Q: The target is an HPr domain-containing protein from Bacillaceae: MGTESVVLLPKRLSIGQINEFVNAAGSFESEILFFYQGIQINAKGLLSVNLFFLSHYSRNQNEPITLRIEGCDAQEAIKNLSLMLNGYLEQ

The starting antibody Fv, numbered sequentially along each chain, is: VH: QVQLQQWGAGLLKPSETLSLTCAVYGGSFSGYGYSWIRQPPGKGLEWIGEIIYIGIAGYNPSLKSRVTMSVDTSKNQFSLKVSSVTAADTAVYFCARIGSNGSQVYVWGKGTTVTVSS VL: QSVLTQPPSASGTPGQRVSISCSGSSSNIGSNSVWWYQQLPGTAPKLLIFNNNKRPSGVPDRFSGSKSGTSASLAISGLRSEDEADYYCAAEDVSLLAYVFGTGTKVTVL

Folding the sequences together gives this model.
């Protein structure tokens, strides 16, 4: 069972926010992937996510990415993780 | 079921370059991170580095100047090179994939014994 | 130069409880989940505890983990001879951008 959603990646994420998101992703049984410009990254890997964002993270604005989730709890995961990313947009 | 198979030269002389390769079977290569971890005889585990499938890598700061990791997505493989080896680099080297339960290593290769002669 | 410090050894008799401490810092254990690995002699490590206190399928409930501040603990209740192994804590370190292992603890069943 799978689902996906386009979410906005905040133009700036703190190391604490990245850590919080990755830990939340790790609490779900589903596989969770980010897709950005043809690249996919396992959202449960703090080092992988951090390496990806540091190498691509100097934006003037929030950017759309695709969050793809496959597994038994995919609907709960996409809802919670999308809300979490949206919350980071506020400042 | 994801399985890892690793290989490379097991006996080196000082100053040579260690080169190891790990192949991923039974699952997707793309979208994951991959690691190398080593264990000197009778000692603990030391993380060497992580590479994501697009070739972006991060390394243990104490080894960074001598370590390079790479991927070959066409063969579902990732590799480790350690330059200028000494006896201190003698260890069992494990390749690993980050498991679906987080960022920590979950699936381990069987290990490759590397000996640097004195 | 390990970032996470463990006692080098621990021992007990069958049926006893053994605890292993893991001491880190704010940039690793204080910020990130702790993972524990069991390494039986001559084998690759195997995941024992993830996300501080969770057990993968197949790991007996006599293994438990906890975390407080910058320290973590693994407990083995009802110690058995097959628990004789090396145990490592691990965490990601946000300052080093690295994965760090503890110094390791050899558990001996007397």
């Amino acid at each position: 069972m799978g689902t996906e959603s386009v979410v906005l990646l905040p133009k700036r994420l703190s190391i604490g926010q990245i850590n919080e998101f990755v830990n939340a992703a790790g609490s779900f049984e589903s596989e969770i992937l980010f897709f950005y410009q043809g690249i996919q990254i396992n959202a449960k890997g703090l080092l992988s996510v951090n390496l990806f964002f540091l190498s691509h993270y100097s934006r003037n604005q929030n950017e759309p990415i695709t969050l793809r989730i496959e597994g038994c709890d995919a609907q709960e995961a996409i809802k919670n993780l999308s809300l979490m990313l949206n919350g980071y947009l506020e400042q | 079921q994801v399985q890892l198979q690793q290989w490379g030269a097991g006996l080196l002389k000082p100053s040579e370059t260690l080169s190891l390769t790990c192949a991923v079977y039974g699952g997707s290569f793309s979208g994951y991170g991959y690691s190398w971890i080593r264990q000197p005889p009778g000692k603990g585990l030391e993380w060497i580095g992580e590479i994501i499938y697009i070739g972006i890598a991060g390394y243990n700061p104490s080894l960074k100047s001598r370590v390079t990791m790479s991927v070959d997505t066409s063969k579902n493989q990732f590799s480790l090179k350690v330059s200028s080896v000494t006896a201190a680099d003698t260890a069992v080297y494990f390749c690993a994939r980050i498991g679906s339960n987080g960022s920590q290593v979950y699936v381990w290769g069987k290990g490759t014994t590397v000996t640097v002669s004195s | 130069q390990s970032v996470l410090t463990q006692p080098p050894s621990a021992s007990g008799t069958p049926g006893q409880r053994v605890s292993i401490s893991c001491s880190g810092s704010s940039s690793n254990i204080g910020s990130n989940s702790v993972w524990w690995y069991q390494q039986l002699p001559g084998t690759a490590p195997k995941l024992l505890i993830f996300n501080n206190n969770k057990r993968p399928s197949g790991v007996p409930d006599r293994f438990s983990g906890s975390k407080s501040g910058t320290s973590a603990s693994l407990a083995i209740s009802g110690l058995r001879s097959e628990d004789e192994a090396d145990y490592y804590c691990a965490a990601e370190d946000v300052s080093l951008l690295a994965y760090v292992f503890g110094t390791g603890t050899k558990v001996t069943v007397l």

A: All structures and binding changes here are computed predictions, not measurements.

Q: How would you categorise heavy G33K: affinity-enhancing, affinity-reducing or affinity-neutral?

A: Strongly affinity-reducing, by prediction. Heavy G33, in CDR-H1, just grazes target S48, and with lysine there the complex cannot be placed reliably. A long, charged side chain probably has no room where glycine fits. The starting design remains the parent sequence, which changes only when a variant improves on it.

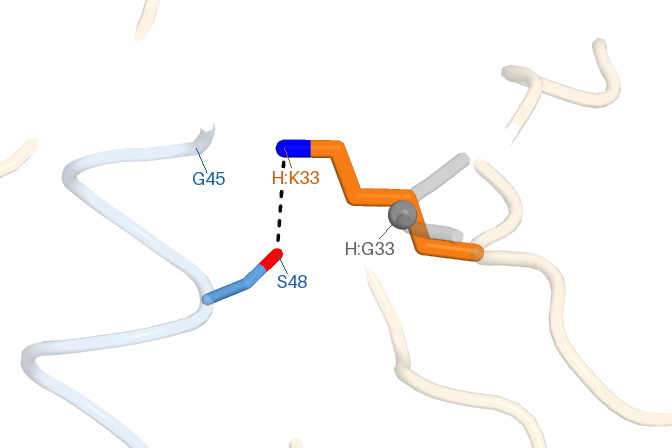
Heavy G33K near target G45 and S48, with the old side chain gray, the new one orange and target residues blue. These views use one predicted model apiece and draw its polar contacts as dashes; only those that persist from model to model count as bonds in the text.

Q: If heavy S103F goes into the binder, is the complex more or less stable?

A: About equally stable, as modelled. In CDR-H3, heavy S103 shares a backbone hydrogen bond with target K44 and rests against target G45 and L46. Phenylalanine keeps no consistent contact, so the contacts do not explain why it is tolerated.

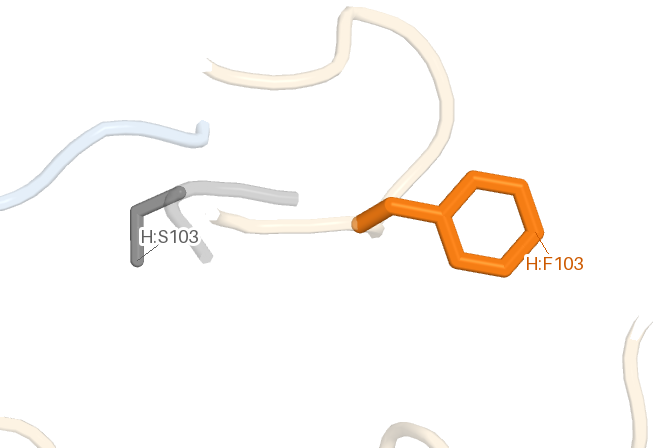
Heavy S103F, with the old binder laid onto the new pose and no target residue close enough to draw.

Q: Is heavy N101D harmful or helpful?

A: Harmful, the prediction suggests. Heavy N101, in CDR-H3, brushes target G26 and K44, whereas aspartate brushes target E29 and K44. Repulsion from the glutamate may outweigh any attraction to the lysine.

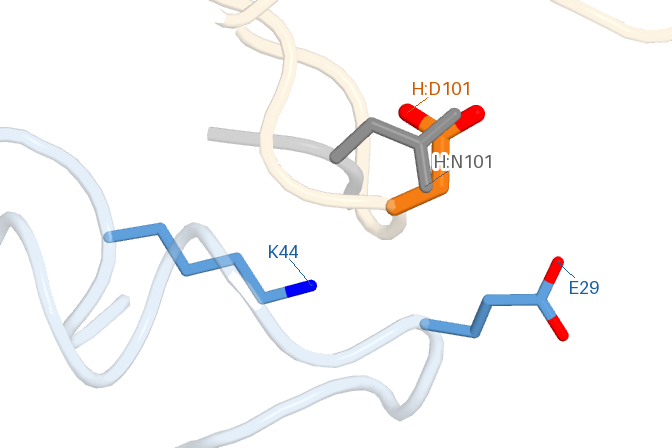
Heavy N101D near target E29 and K44, with the old binder laid onto the new pose.

Q: Relative to the parent sequence, is the heavy G31E variant a tighter or a looser binder?

A: Looser, as computed. This CDR-H1 glycine lies lightly against target Q40, I41 and N42. Glutamate packs against target L33 and Q40, but heavy S30 loses its hydrogen bond to target Q40, and light E92 its packing against target L47. Putting a charge beside a leucine may be part of the cost.

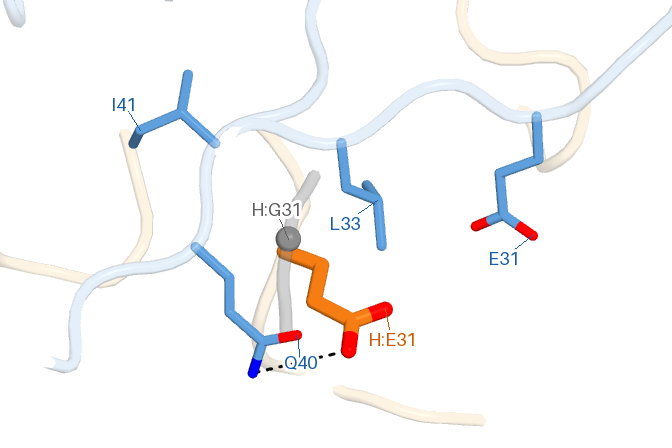
Heavy G31E near target E31, L33, Q40 and I41.

Q: Does light K54L enhance affinity, reduce it or leave it alone?

A: It is predicted to be affinity-neutral. The CDR-L2 lysine only skims target S27, and leucine makes no lasting contact, so there seems little to lose.

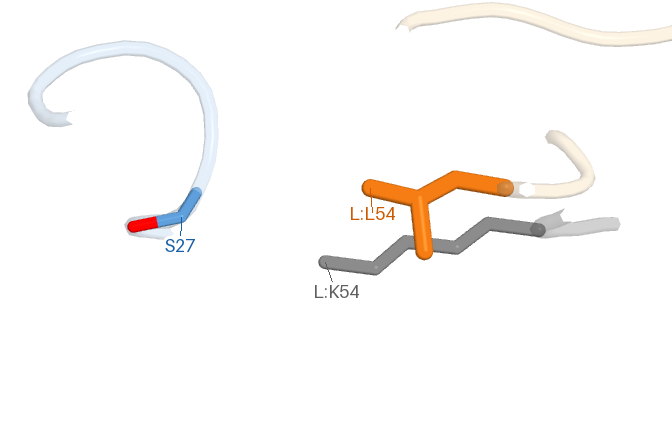
Light K54L near target S27.

Q: Would heavy E50D make the complex more or less stable?

A: Far less stable, by prediction. Heavy E50, in CDR-H2, packs against target L47 and hydrogen-bonds to target S48. With aspartate, no trustworthy binding arrangement emerges. The charge is unchanged but the side chain is one carbon shorter, which suggests that reach matters.

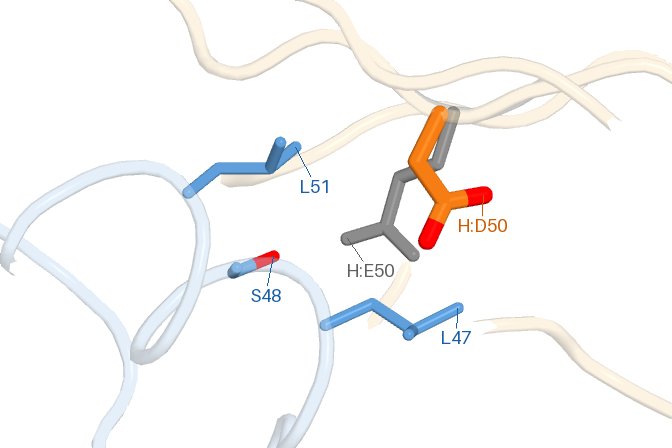
Heavy E50D near target L47, S48 and L51.

Q: Does heavy S30T help or harm?

A: Neither, in the model. Both residues hydrogen-bond to target Q40 through the CDR-H1 backbone, which threonine's extra methyl group apparently leaves undisturbed.

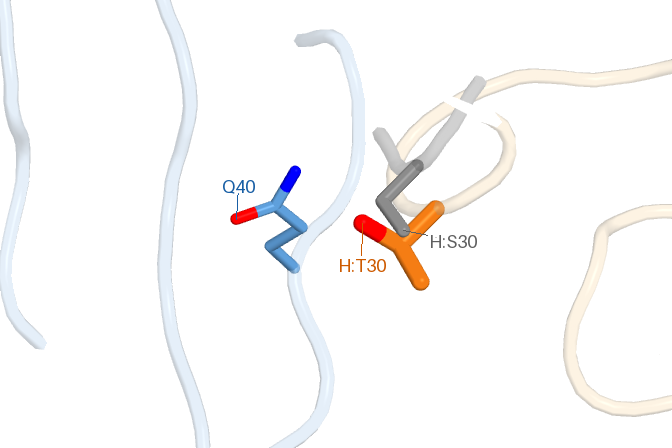
Heavy S30T near target Q40.

Q: Does the heavy V105P variant bind more tightly or more loosely than the parent sequence?

A: More tightly, as predicted, and it becomes the parent sequence. Neither residue at this CDR-H3 position holds a contact with the target, so the benefit may come through loop shape. Heavy S30 loses its bond to target Q40, and light E92 its packing against target L47. Those same losses accompany heavy G31E, so they seem not to decide the outcome.

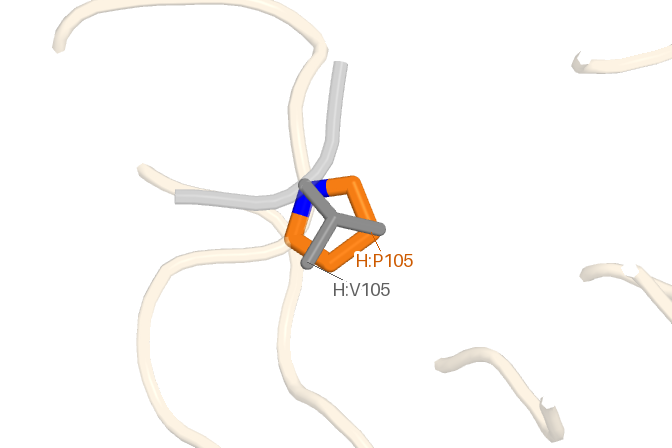
Heavy V105P, with no target residue close enough to draw.

Q: Is light A98Y affinity-enhancing, affinity-reducing or affinity-neutral?

A: Affinity-reducing, as computed. Alanine and tyrosine both just graze target L47 from CDR-L3, and light L97 gains packing against target N50. The contacts offer no clear reason for the decline.

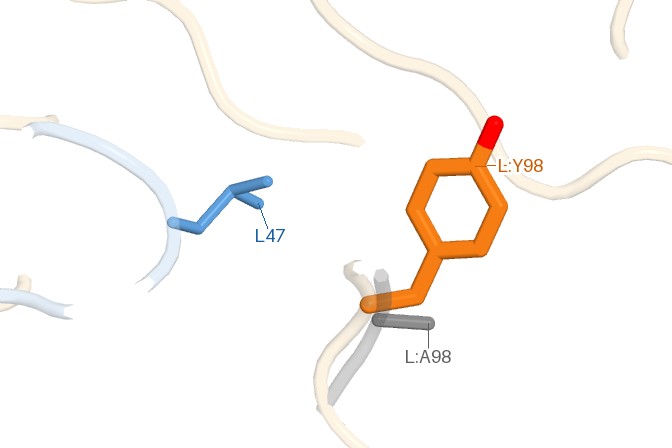
Light A98Y near target L47.

Q: With heavy A57M, is the complex more or less stable?

A: Much less stable, in the model. Either residue only brushes target L51 from CDR-H2, but two hydrogen bonds disappear elsewhere: light S31 to target N19, and light E92 to the backbone of target L46. The longer methionine may shift how the whole antibody sits.

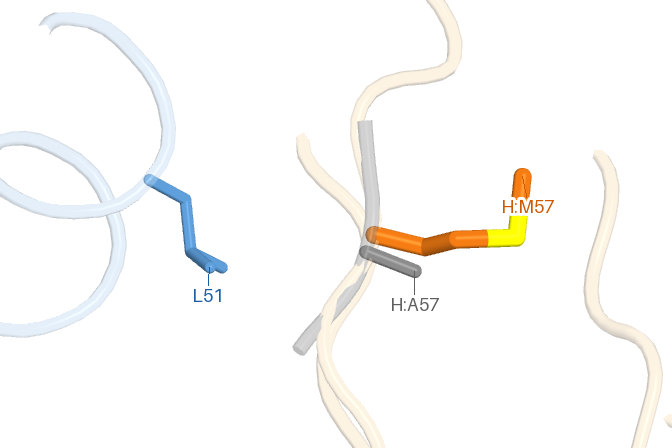
Heavy A57M near target L51.

Q: Is heavy P105A helpful or harmful?

A: Neither, by prediction, so proline stays. Alanine also has no consistent target contact, while light L97 gains packing against target N50 and heavy S103 loses it against target G45. The earlier gain may therefore owe more to removing valine than to proline's rigidity.

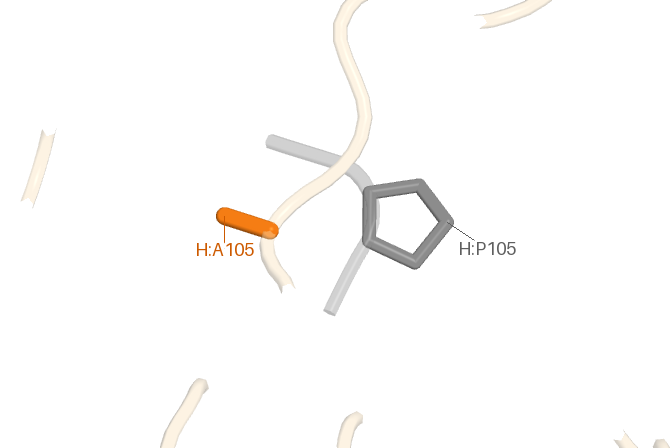
Heavy P105A, with no target residue close enough to draw.

Q: Is the light L97R variant tighter or looser than the parent sequence?

A: Far looser, as modelled. In CDR-L3, leucine lightly touches target L47 and N50. Arginine skims target I15, L47 and L54, and light V94 stops packing against target N19. These hydrophobic neighbours probably suit a charged group poorly.

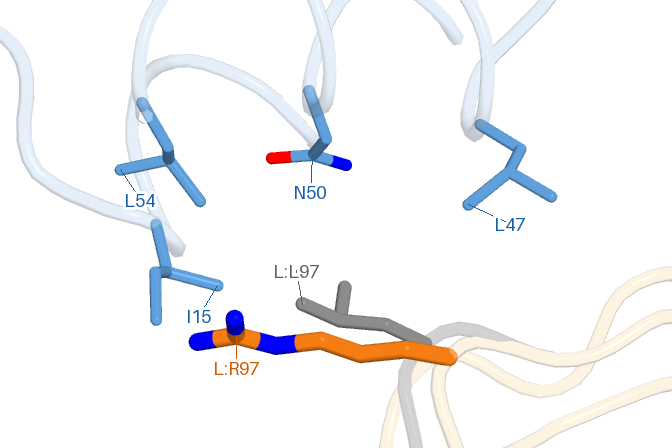
Light L97R near target I15, L47, N50 and L54.

Q: Which category fits light S31D: enhancing, reducing or neutral?

A: It reduces predicted affinity. Serine and aspartate both hydrogen-bond to target N19 and N23 through the CDR-L1 backbone, so those bonds do not explain it. Partly shielding a charge from water could be the cost.

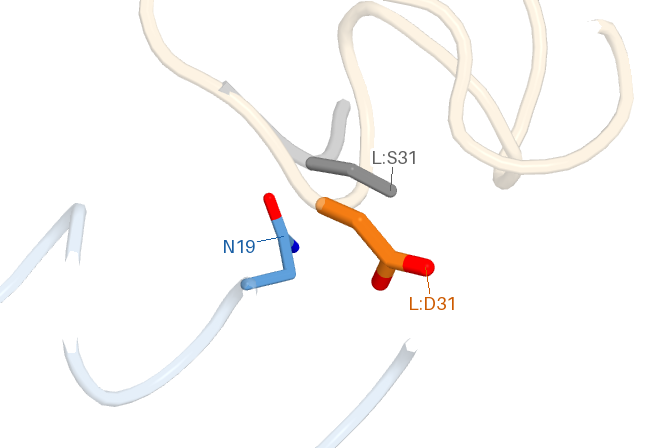
Light S31D near target N19.

Q: And would light S31R leave the complex more or less stable?

A: Less stable, as computed. Arginine loses both backbone bonds and merely grazes target N23, while heavy S103 stops packing against target G45. With either charge faring worse, a small neutral residue seems preferred.

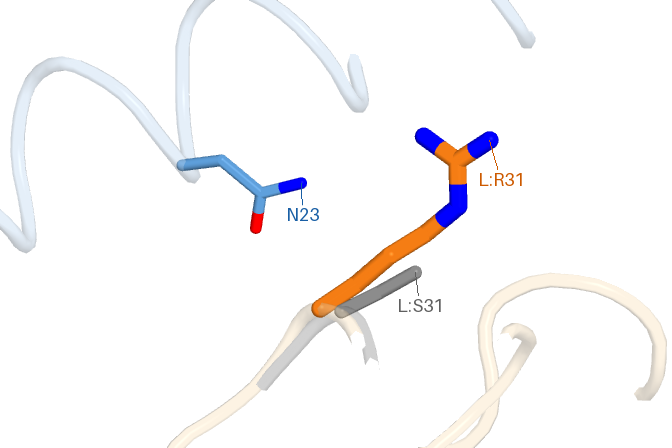
Light S31R near target N23, with the old binder laid onto the new pose.

Q: Is heavy Y53N harmful or helpful?

A: Neither, the model suggests. The CDR-H2 tyrosine lies against target I39 and Q40 and hydrogen-bonds to the latter's backbone, whereas asparagine hardly reaches target I39. New packing of heavy E50 against target S48 and heavy I52 against target I41 may compensate.

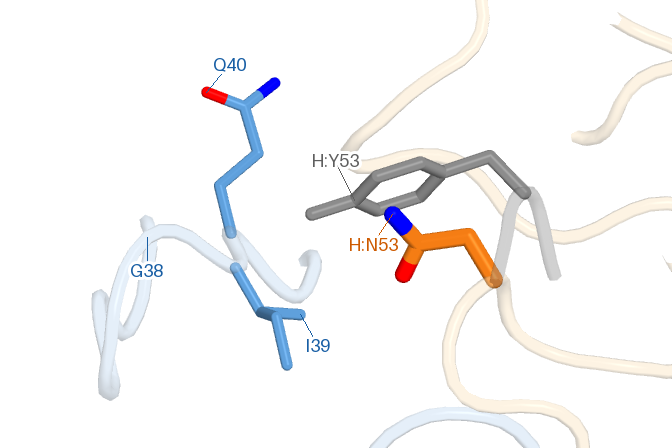
Heavy Y53N near target G38, I39 and Q40.

Q: Compared with the parent sequence, is the light L97I variant tighter or looser?

A: Looser, by prediction. Like arginine, isoleucine trades leucine's faint contact with target N50 for ones with target I15 and L54, still brushing target L47. Light E92 gains packing against target L47 but loses its bond to the backbone of target L46. Shape appears to matter here as well as hydrophobicity.

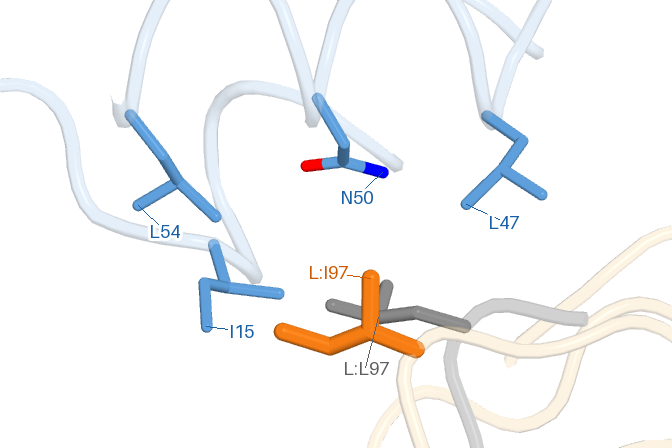
Light L97I near target I15, L47, N50 and L54.

Q: How would you categorise the effect of heavy I56P on affinity?

A: Affinity-enhancing, as modelled, so it joins the parent sequence. The CDR-H2 isoleucine packs against target L51, S55 and H56, and proline keeps the first two. Heavy E50, heavy I52 and light E92 gain packing against target S48, L51 and L47, respectively. Light S31 and light N51 lose hydrogen bonds to target N19 and G26, and light Y99 loses packing against target L47. The compact ring may let the loop settle closer to the target helix.

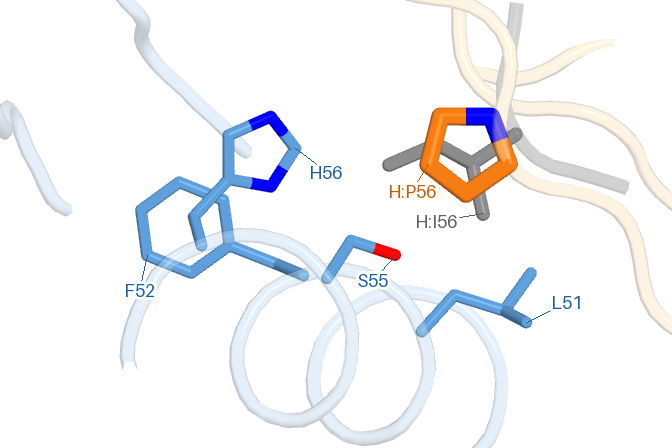
Heavy I56P near target L51, F52, S55 and H56.

Q: If heavy G102V goes in, is the complex more or less stable?

A: More stable, by prediction, and the replacement is kept. Both residues hydrogen-bond to target N42 through the CDR-H3 backbone. Neighbouring heavy N101 now bonds to the backbone of target E29 and packs against target E31, and light N51 regains its bond to the backbone of target G26. Valine is less flexible than glycine and may hold the loop in a useful shape.

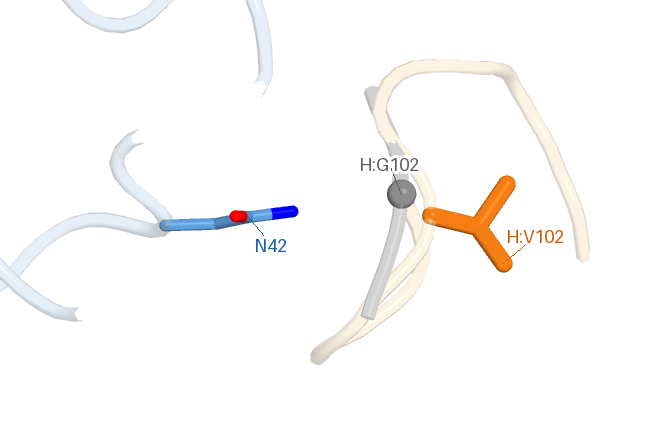
Heavy G102V near target N42.

Q: Which design is best overall?

A: The one combining heavy I56P, G102V and V105P. It is predicted to bind far better than the start, with a confidently modelled interface: VH: QVQLQQWGAGLLKPSETLSLTCAVYGGSFSGYGYSWIRQPPGKGLEWIGEIIYIGPAGYNPSLKSRVTMSVDTSKNQFSLKVSSVTAADTAVYFCARIGSNVSQPYVWGKGTTVTVSS VL: QSVLTQPPSASGTPGQRVSISCSGSSSNIGSNSVWWYQQLPGTAPKLLIFNNNKRPSGVPDRFSGSKSGTSASLAISGLRSEDEADYYCAAEDVSLLAYVFGTGTKVTVL

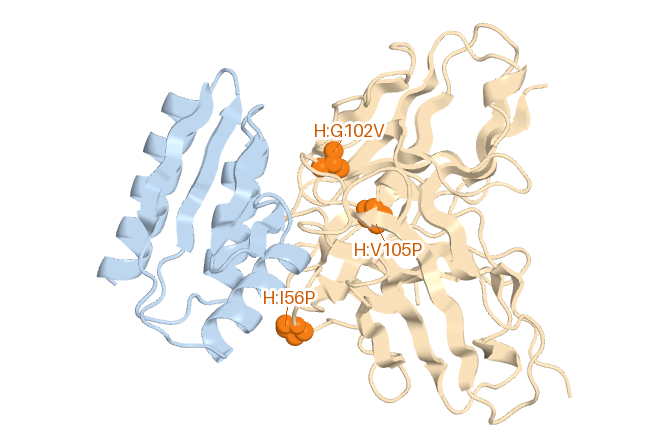
The final complex, with the target pale blue, the binder pale orange and side chains that differ from the start as orange spheres.

Q: What does this target want from a binder?

A: The predictions favor hydrophobic cover around target L46, L47, L51 and F52, supplied by heavy W47, I52 and P56 and light V94 and Y99. Two glutamates add hydrogen bonds there: heavy E50, which seems to need its full length, to target S48, and light E92 to the backbone of target L46 and L47. Neutral polar residues serve the flanks, with light S31 and N32 bonding to target N19 and N23, and heavy N101 to target E29 and K44. The CDR-H3 backbone holds target N42.

They also favor proline at heavy 56, valine at heavy 102 and proline or alanine at heavy 105, probably for loop shape, since none adds a contact of its own. They favor keeping leucine at light 97, and avoiding bulk at heavy 33, heavy 57 and light 98, acids at heavy 31 and 101, and either charge at light 31.